Q: How does a binder grip a site where an acidic helix lies beside a loop of greasy side chains and open backbone? The target is a helix-turn-helix domain-containing protein from Actinomycetes, and the binder is a nanobody, numbered sequentially along its chain.

Target: MTRSNARRVVIGSMTIEDVMADLGIARSTFYEWRAKNRAPRCRRLPNGKIRVRIADYESWLDSLSEEAA

Starting nanobody: QVQLVESGGGLVQAGGSLRLSCAASGRTSIIRTMGWFRQAPGKEREFVAAITRSLGSTYYADSVKGRFTISRDNAKNTVYLQMNSLKPEDTAVYYCAASTKYLDYIEEESFDYWGQGTQVTVSS

Predicted structure:
């Protein structure tokens, strides 16, 4: 198959702990934001763990600009 | 739209260094990811490095990790590629590219705007 040797760079996702560390916030603050729909979009894995796609995190950071009000 | 202009290419001996620049102009506010691809004679164009707008996250092809560094000027719409420890295998036309999206995967098809390319030749 022509794609069996293809390589691409996977950007991936973050754990909630990764997001907390990058933002410099406590876990309670992150969950408060999430309860108020002010946190980045999360994805729940079948094992119950939560991940944040890096693309979604960066889009969320953009939404915090002055244009996002 | 967006225009990309590369500069800094040239001839350098193996083990040497070059710094490439890519200046973006036009509707630059829509750019989310910028990067570099290269194409050697007779080969397909391949990914080299990319940097994102918000986090400034950097991504590299395995073949250049530890030797090349992509960076961005926050005040300007310019990205740089510092190429150290150059090898003859790095000889290629280097293209700047820009995407209007934050990506899950870096691949050529994800980039919407391309520069004309700048030649880098590494002699032994």
């Amino acid at each position: 198959m022509t794609r069996s040797n293809a390589r691409r760079v996977v950007i991936g996702s973050m754990t909630i702990e990764d997001v907390m560390a990058d933002l410099g916030i406590a876990r309670s603050t992150f969950y408060e934001w999430r309860a108020k729909n002010r946190a980045p979009r999360c994805r729940r894995l079948p094992n119950g763990k939560i991940r944040v796609r890096i693309a979604d995190y960066e889009s969320w950071l953009d939404s915090l600009s002055e244009e996002a009000a | 739209q967006v225009q990309l202009v590369e500069s800094g290419g040239g001839l350098v001996q193996a083990g040497g260094s070059l710094r490439l620049s890519c200046a973006a102009s036009g509707r630059t506010s829509i750019i989310r990811t910028m990067g570099w691809f290269r194409q050697a004679p007779g080969k397909e164009r391949e990914f080299v490095a990319a940097i994102t707008r918000s986090l400034g996250s950097t991504y590299y092809a395995d073949s250049v990790k530890g030797r090349f560094t992509i960076s961005r000027d926050n005040a300007k719409n310019t990205v740089y590629l510092q190429m150290n420890s150059l090898k003859p295998e790095d000889t290629a036309v280097y293209y700047c590219a820009a995407s209007t999206k934050y990506l899950d995967y870096i691949e050529e098809e994800s980039f919407d705007y391309w520069g004309q390319g700048t030649q880098v030749t590494v002699s032994s």

A: It has to satisfy charges and cover nonpolar surface together. At the start, CDR1, CDR2 and part of CDR3 meet the helix around target E58 and D62, while CDR3 also pairs with the backbone of target V9 and I11. All structures and outcomes here are computed rather than measured.

Q: What does L55->K do in the binder's CDR2?

A: Predicted binding is much weaker. Leucine rests against target Y57, E58 and L61, while the lysine design has no reliable pose. A charge probably suits this largely nonpolar spot poorly.

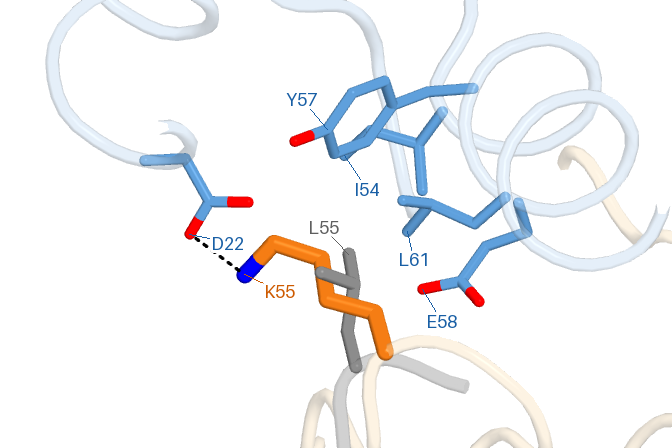
L55->K near target Y57, E58 and L61, with the old side chain gray, the new orange and target residues blue. These views use one predicted model apiece and draw its polar contacts as dashes; some don't hold up in repeat predictions, and the text doesn't count them.

Q: And S54->R with Y102->H?

A: The pair is predicted to diminish binding sharply. Binder S54 touches target E58 and L61, and Y102 lies along the helix, hydrogen bonding to target D62. The new side chains cannot be placed with confidence.

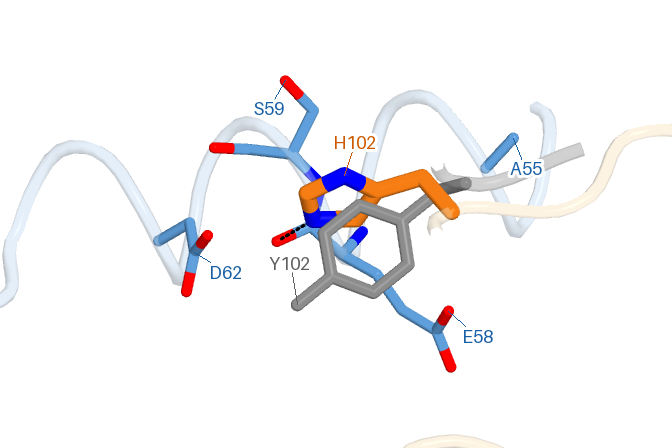
Y102->H beside target A55, E58, S59 and D62.

Q: What about Y102->H alone?

A: Predicted binding is again far weaker, with no trustworthy pose. In this background, the smaller ring may not replace tyrosine's packing on target A55, E58, S59 and D62.

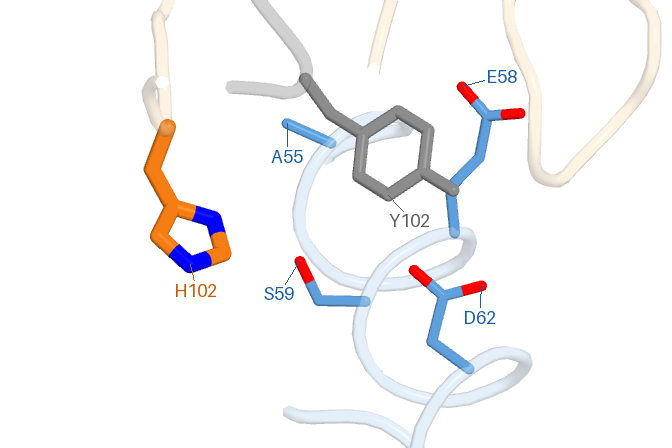
Y102->H laid onto the earlier pose, near target A55, E58, S59 and D62.

Q: How do R32->E, S54->R and L103->I fare?

A: They are predicted to diminish binding greatly, and the pose is uncertain. Binder R32 forms a salt bridge with target D62, which glutamate would plausibly repel, while L103 only grazes the target. No mutation is isolated here.

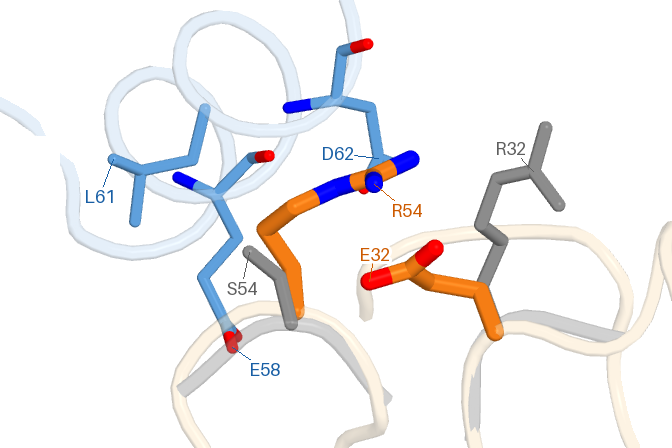
S54->R and R32->E on the earlier pose, with target E58, L61 and D62.

Q: And S54->R with Y105->F?

A: Predicted binding is stronger, making this the running best. Binder R54 keeps serine's packing and adds a salt bridge to target D62 and hydrogen bonds to target E58 and S65. F105 stays against target R8 but leaves V10. Charge pairing is a likely benefit, though the mutations share the credit.

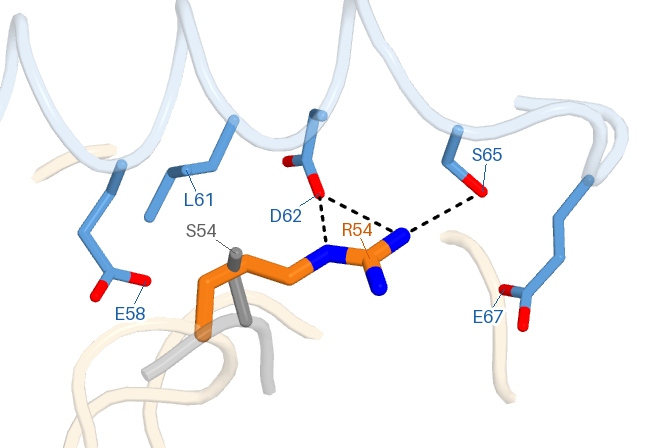
S54->R among target E58, L61, D62 and S65.

Q: What happens on adding S57->W, Y59->V and Y102->H?

A: Together they are predicted to boost binding, and all carry forward. Where serine hardly reaches the target, W57 covers target I11, M14 and I54 and hydrogen bonds to the I11 backbone. Binder V59 gives up tyrosine's bond to that backbone but still touches target V9 and I11. H102 retains the hydrogen bond to target D62. Perhaps tryptophan's added grip makes the histidine tolerable.

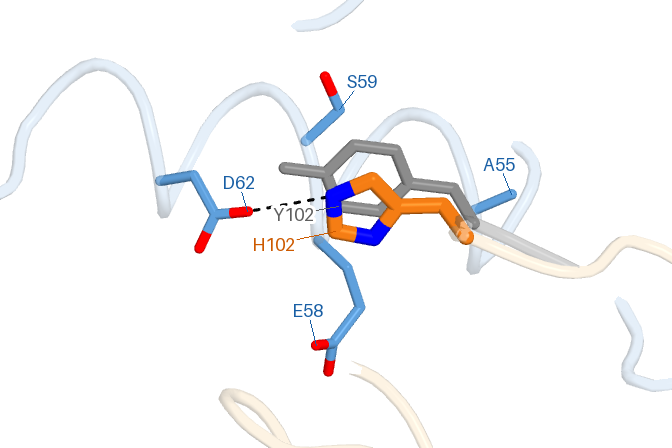
Y102->H with target A55, E58, S59 and D62.

Q: What of R54->L, H102->S and D104->W?

A: Predicted binding is far weaker, without a dependable pose. The likely costs are the salt bridges from binder R54 to target D62 and binder D104 to target R53, plus histidine's packing on the helix.

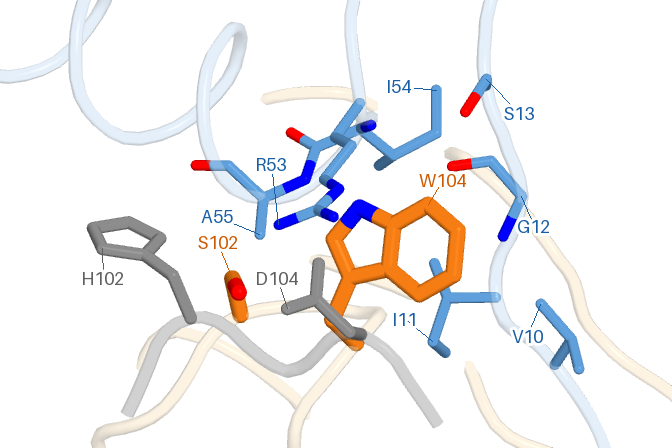
D104->W and H102->S on the earlier pose, near target I11, R53 and A55.

Q: And G56->R with D104->G?

A: This design is predicted to diminish binding. Binder position 56 only brushes target E58 either way. G104 keeps the backbone bond to target I11 but loses the salt bridge to target R53, and binder W57 slips off target M14. Either loss could contribute.

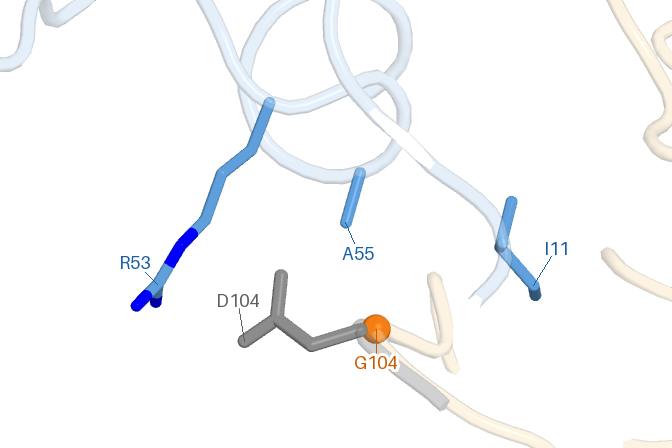
D104->G beside target I11, R53 and A55.

Q: How does L55->Q do?

A: Predicted binding is much weaker, and no clear pose emerges. Leucine here nestles among target I54, Y57, E58 and L61. Glutamine is neutral, which suggests that polarity is unwelcome even without a charge.

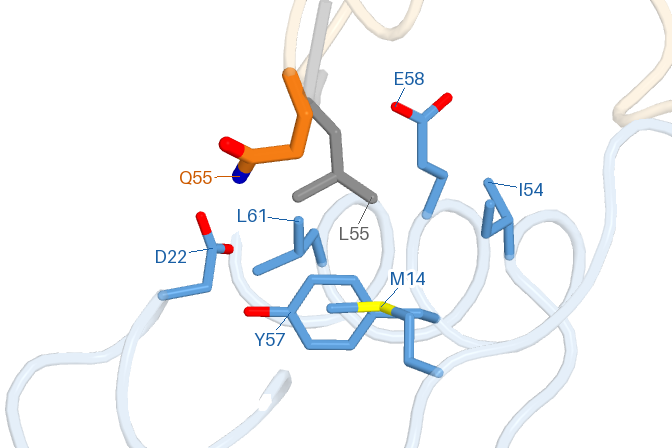
L55->Q near target I54, Y57, E58 and L61.

Q: What about R54->T, L55->I and W57->F?

A: They are predicted to diminish binding steeply. Threonine loses the salt bridge to target D62, and isoleucine leaves target I54 and L61. Phenylalanine, lacking tryptophan's ring NH, cannot hydrogen bond to target I11, and it also misses M14.

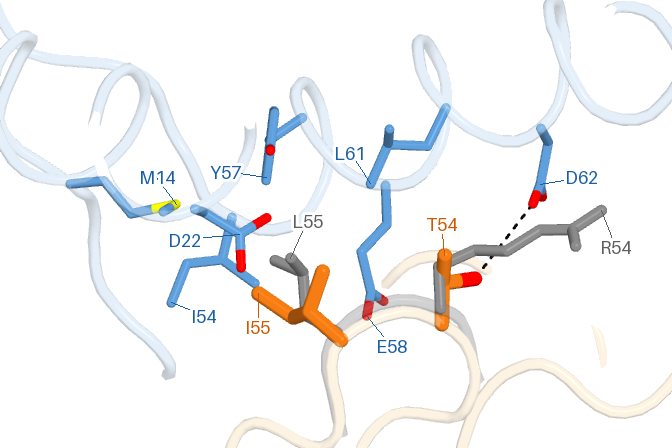
L55->I and R54->T with target Y57, E58, L61 and D62.

Q: And L55->I by itself?

A: It is predicted to boost binding and joins the running best. Isoleucine trades packing on target I54, E58 and L61 for M14, keeping the Y57 contact and its backbone bond to E58. The backbone of binder R53 also bonds to target E58. The branched shape may fit better, and the previous design's loss probably involves its other mutations.

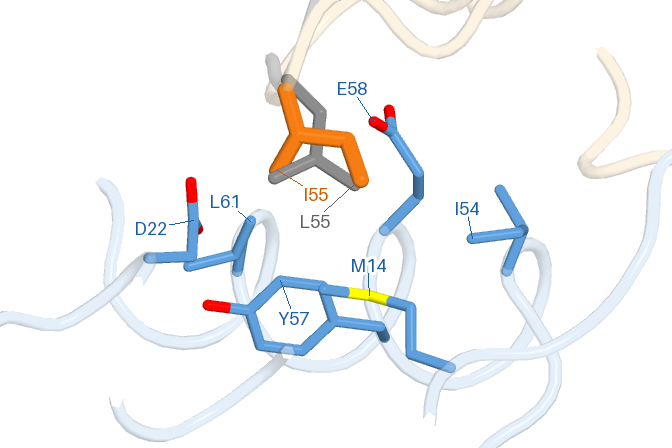
L55->I among target M14, I54, Y57, E58 and L61.

Q: What do S29->F and W57->L give?

A: Much weaker predicted binding. Binder position 29 goes from no steady contact to skimming target E67. L57 touches target I54 but loses I11 and M14, including the hydrogen bond, so removing tryptophan is the likelier cause.

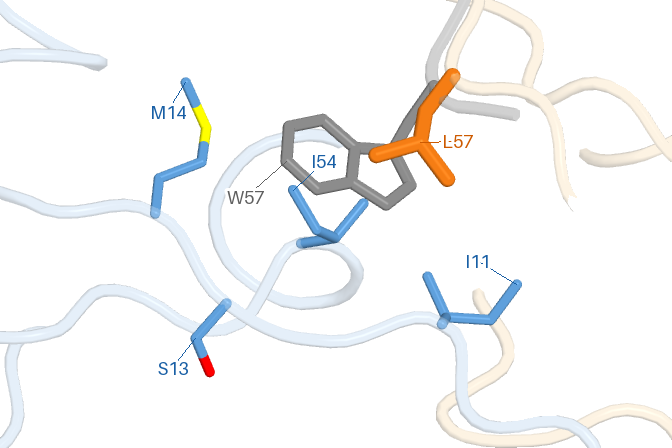
W57->L beside target I11, M14 and I54.

Q: And G56->D, D104->A and E107->P?

A: Predicted binding is far weaker, with the pose unresolved. Binder E107 can no longer form its salt bridge with target R8, proline may distort the neighbouring backbone pairing, and D56 could repel target E58.

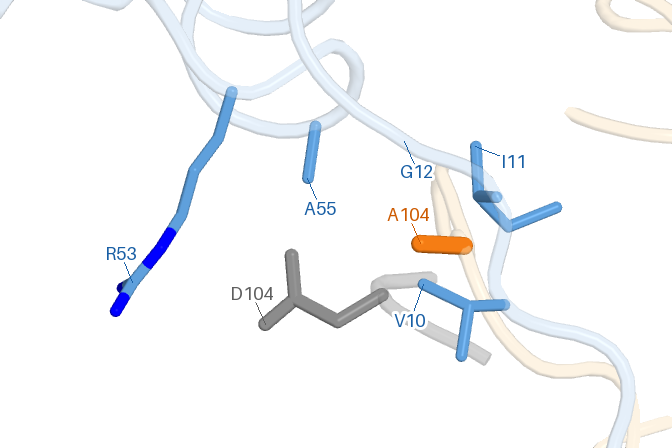
D104->A on the earlier pose, near target I11, R53 and A55.

Q: How about T52->R with V59->Y?

A: These are predicted to diminish binding greatly, leaving no credible pose. Binder T52 hydrogen bonds to target E58, and V59 sits against target V9 and I11. Arginine may be too long, and tyrosine, present at the start, may now crowd binder W57.

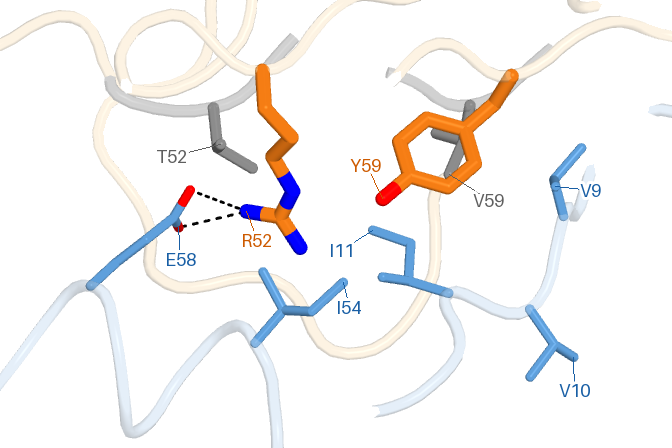
T52->R and V59->Y with target V9, I11 and E58.

Q: What does I55->F do?

A: Predicted binding is much weaker, and the placement is uncertain. Isoleucine fits against target M14 and Y57, where a rigid ring is probably too bulky despite being nonpolar.

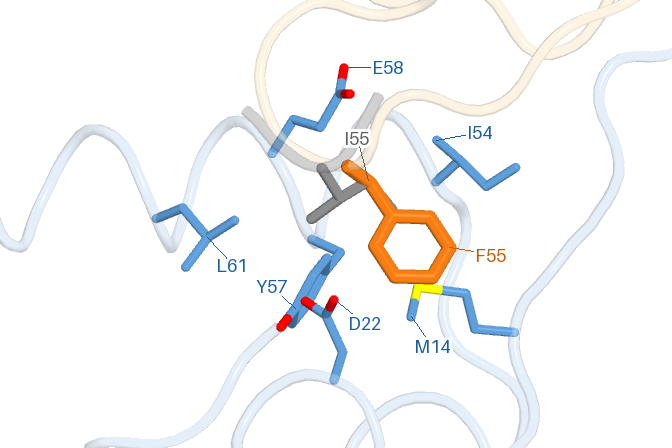
I55->F near target M14, Y57 and E58.

Q: And V59->M with I106->Y?

A: The pair is predicted to diminish binding sharply. Both old side chains pack against target V9 and I11. Methionine merely grazes them, while tyrosine keeps its backbone bond to V9 but packs only on I11. Binder W57 also loses its bond to target I11, suggesting that the extra bulk disturbs the fit.

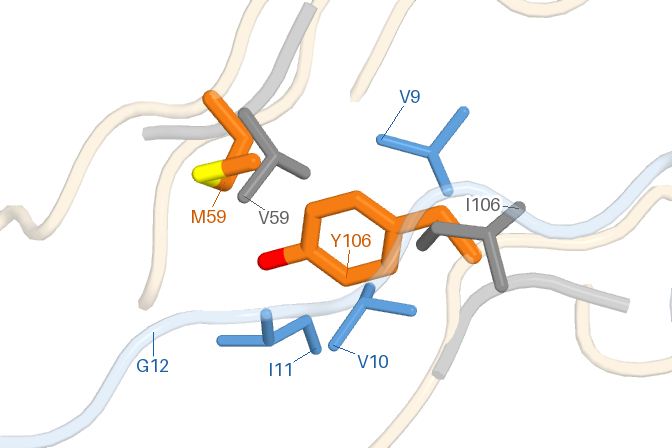
I106->Y and V59->M along target V9, V10, I11 and G12.

Q: What about S29->I?

A: Predicted binding is essentially unchanged, so the running best stands. Neither side chain holds steady contact with the target. A salt bridge appears between binder R53 and target E67, without evident benefit.

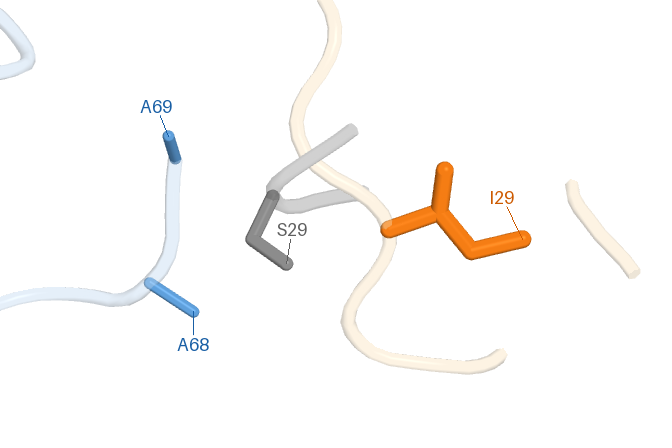
S29->I with target A68 and A69.

Q: And R54->N with L103->Y?

A: Predicted binding is weaker. Asparagine hydrogen bonds to target E58 and D62 but cannot form arginine's salt bridge. Binder R53 bridges to D62 instead, losing its backbone bond to E58, which may be a poor exchange. Binder position 103 stays at the fringe.

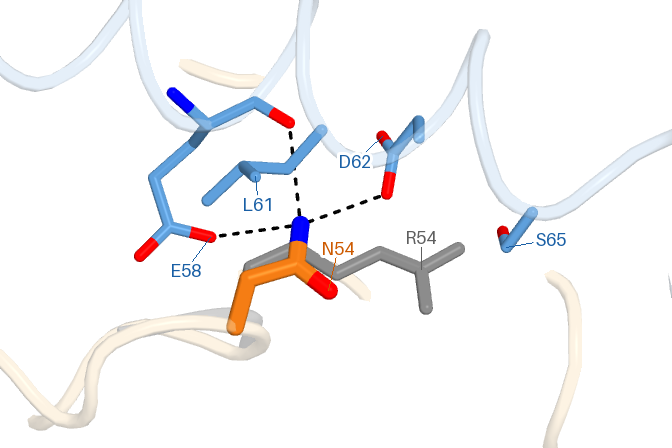
R54->N beside target E58, L61, D62 and S65.

Q: Which design is best overall?

A: The one carrying S54->R, L55->I, S57->W, Y59->V, Y102->H and Y105->F. Its predicted binding is far stronger than the starting design's, and its interface is modelled with confidence.

Final nanobody: QVQLVESGGGLVQAGGSLRLSCAASGRTSIIRTMGWFRQAPGKEREFVAAITRRIGWTVYADSVKGRFTISRDNAKNTVYLQMNSLKPEDTAVYYCAASTKHLDFIEEESFDYWGQGTQVTVSS

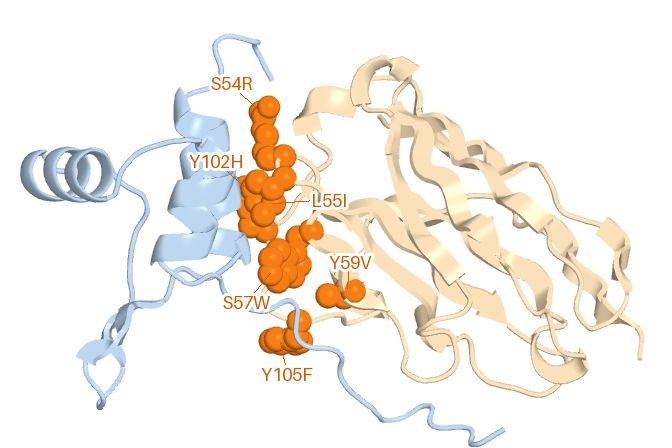
The final complex, with the target pale blue, the binder pale orange and side chains that differ from the start as orange spheres.

Q: So what does this target want from a binder?

A: At the acidic helix, the predictions favor arginines at binder positions 32 and 54 facing target D62, threonine at 52 bonding to target E58, and a hydrogen-bonding ring at 102, where histidine succeeds only alongside other mutations. Between helix and loop, they favor isoleucine at binder 55 and tryptophan at 57, which both packs and donates a hydrogen bond.

Along the loop, they favor compact nonpolar side chains at binder 59 and 106, backbone pairing through 104 and 106, and acids at 104 and 107 near the target's arginines. They disfavor polar or aromatic residues at binder 55. Less certainly, because those mutations come in groups, they also disfavor shrinking W57, adding bulk at 52, 59 or 106, and giving up salt bridges.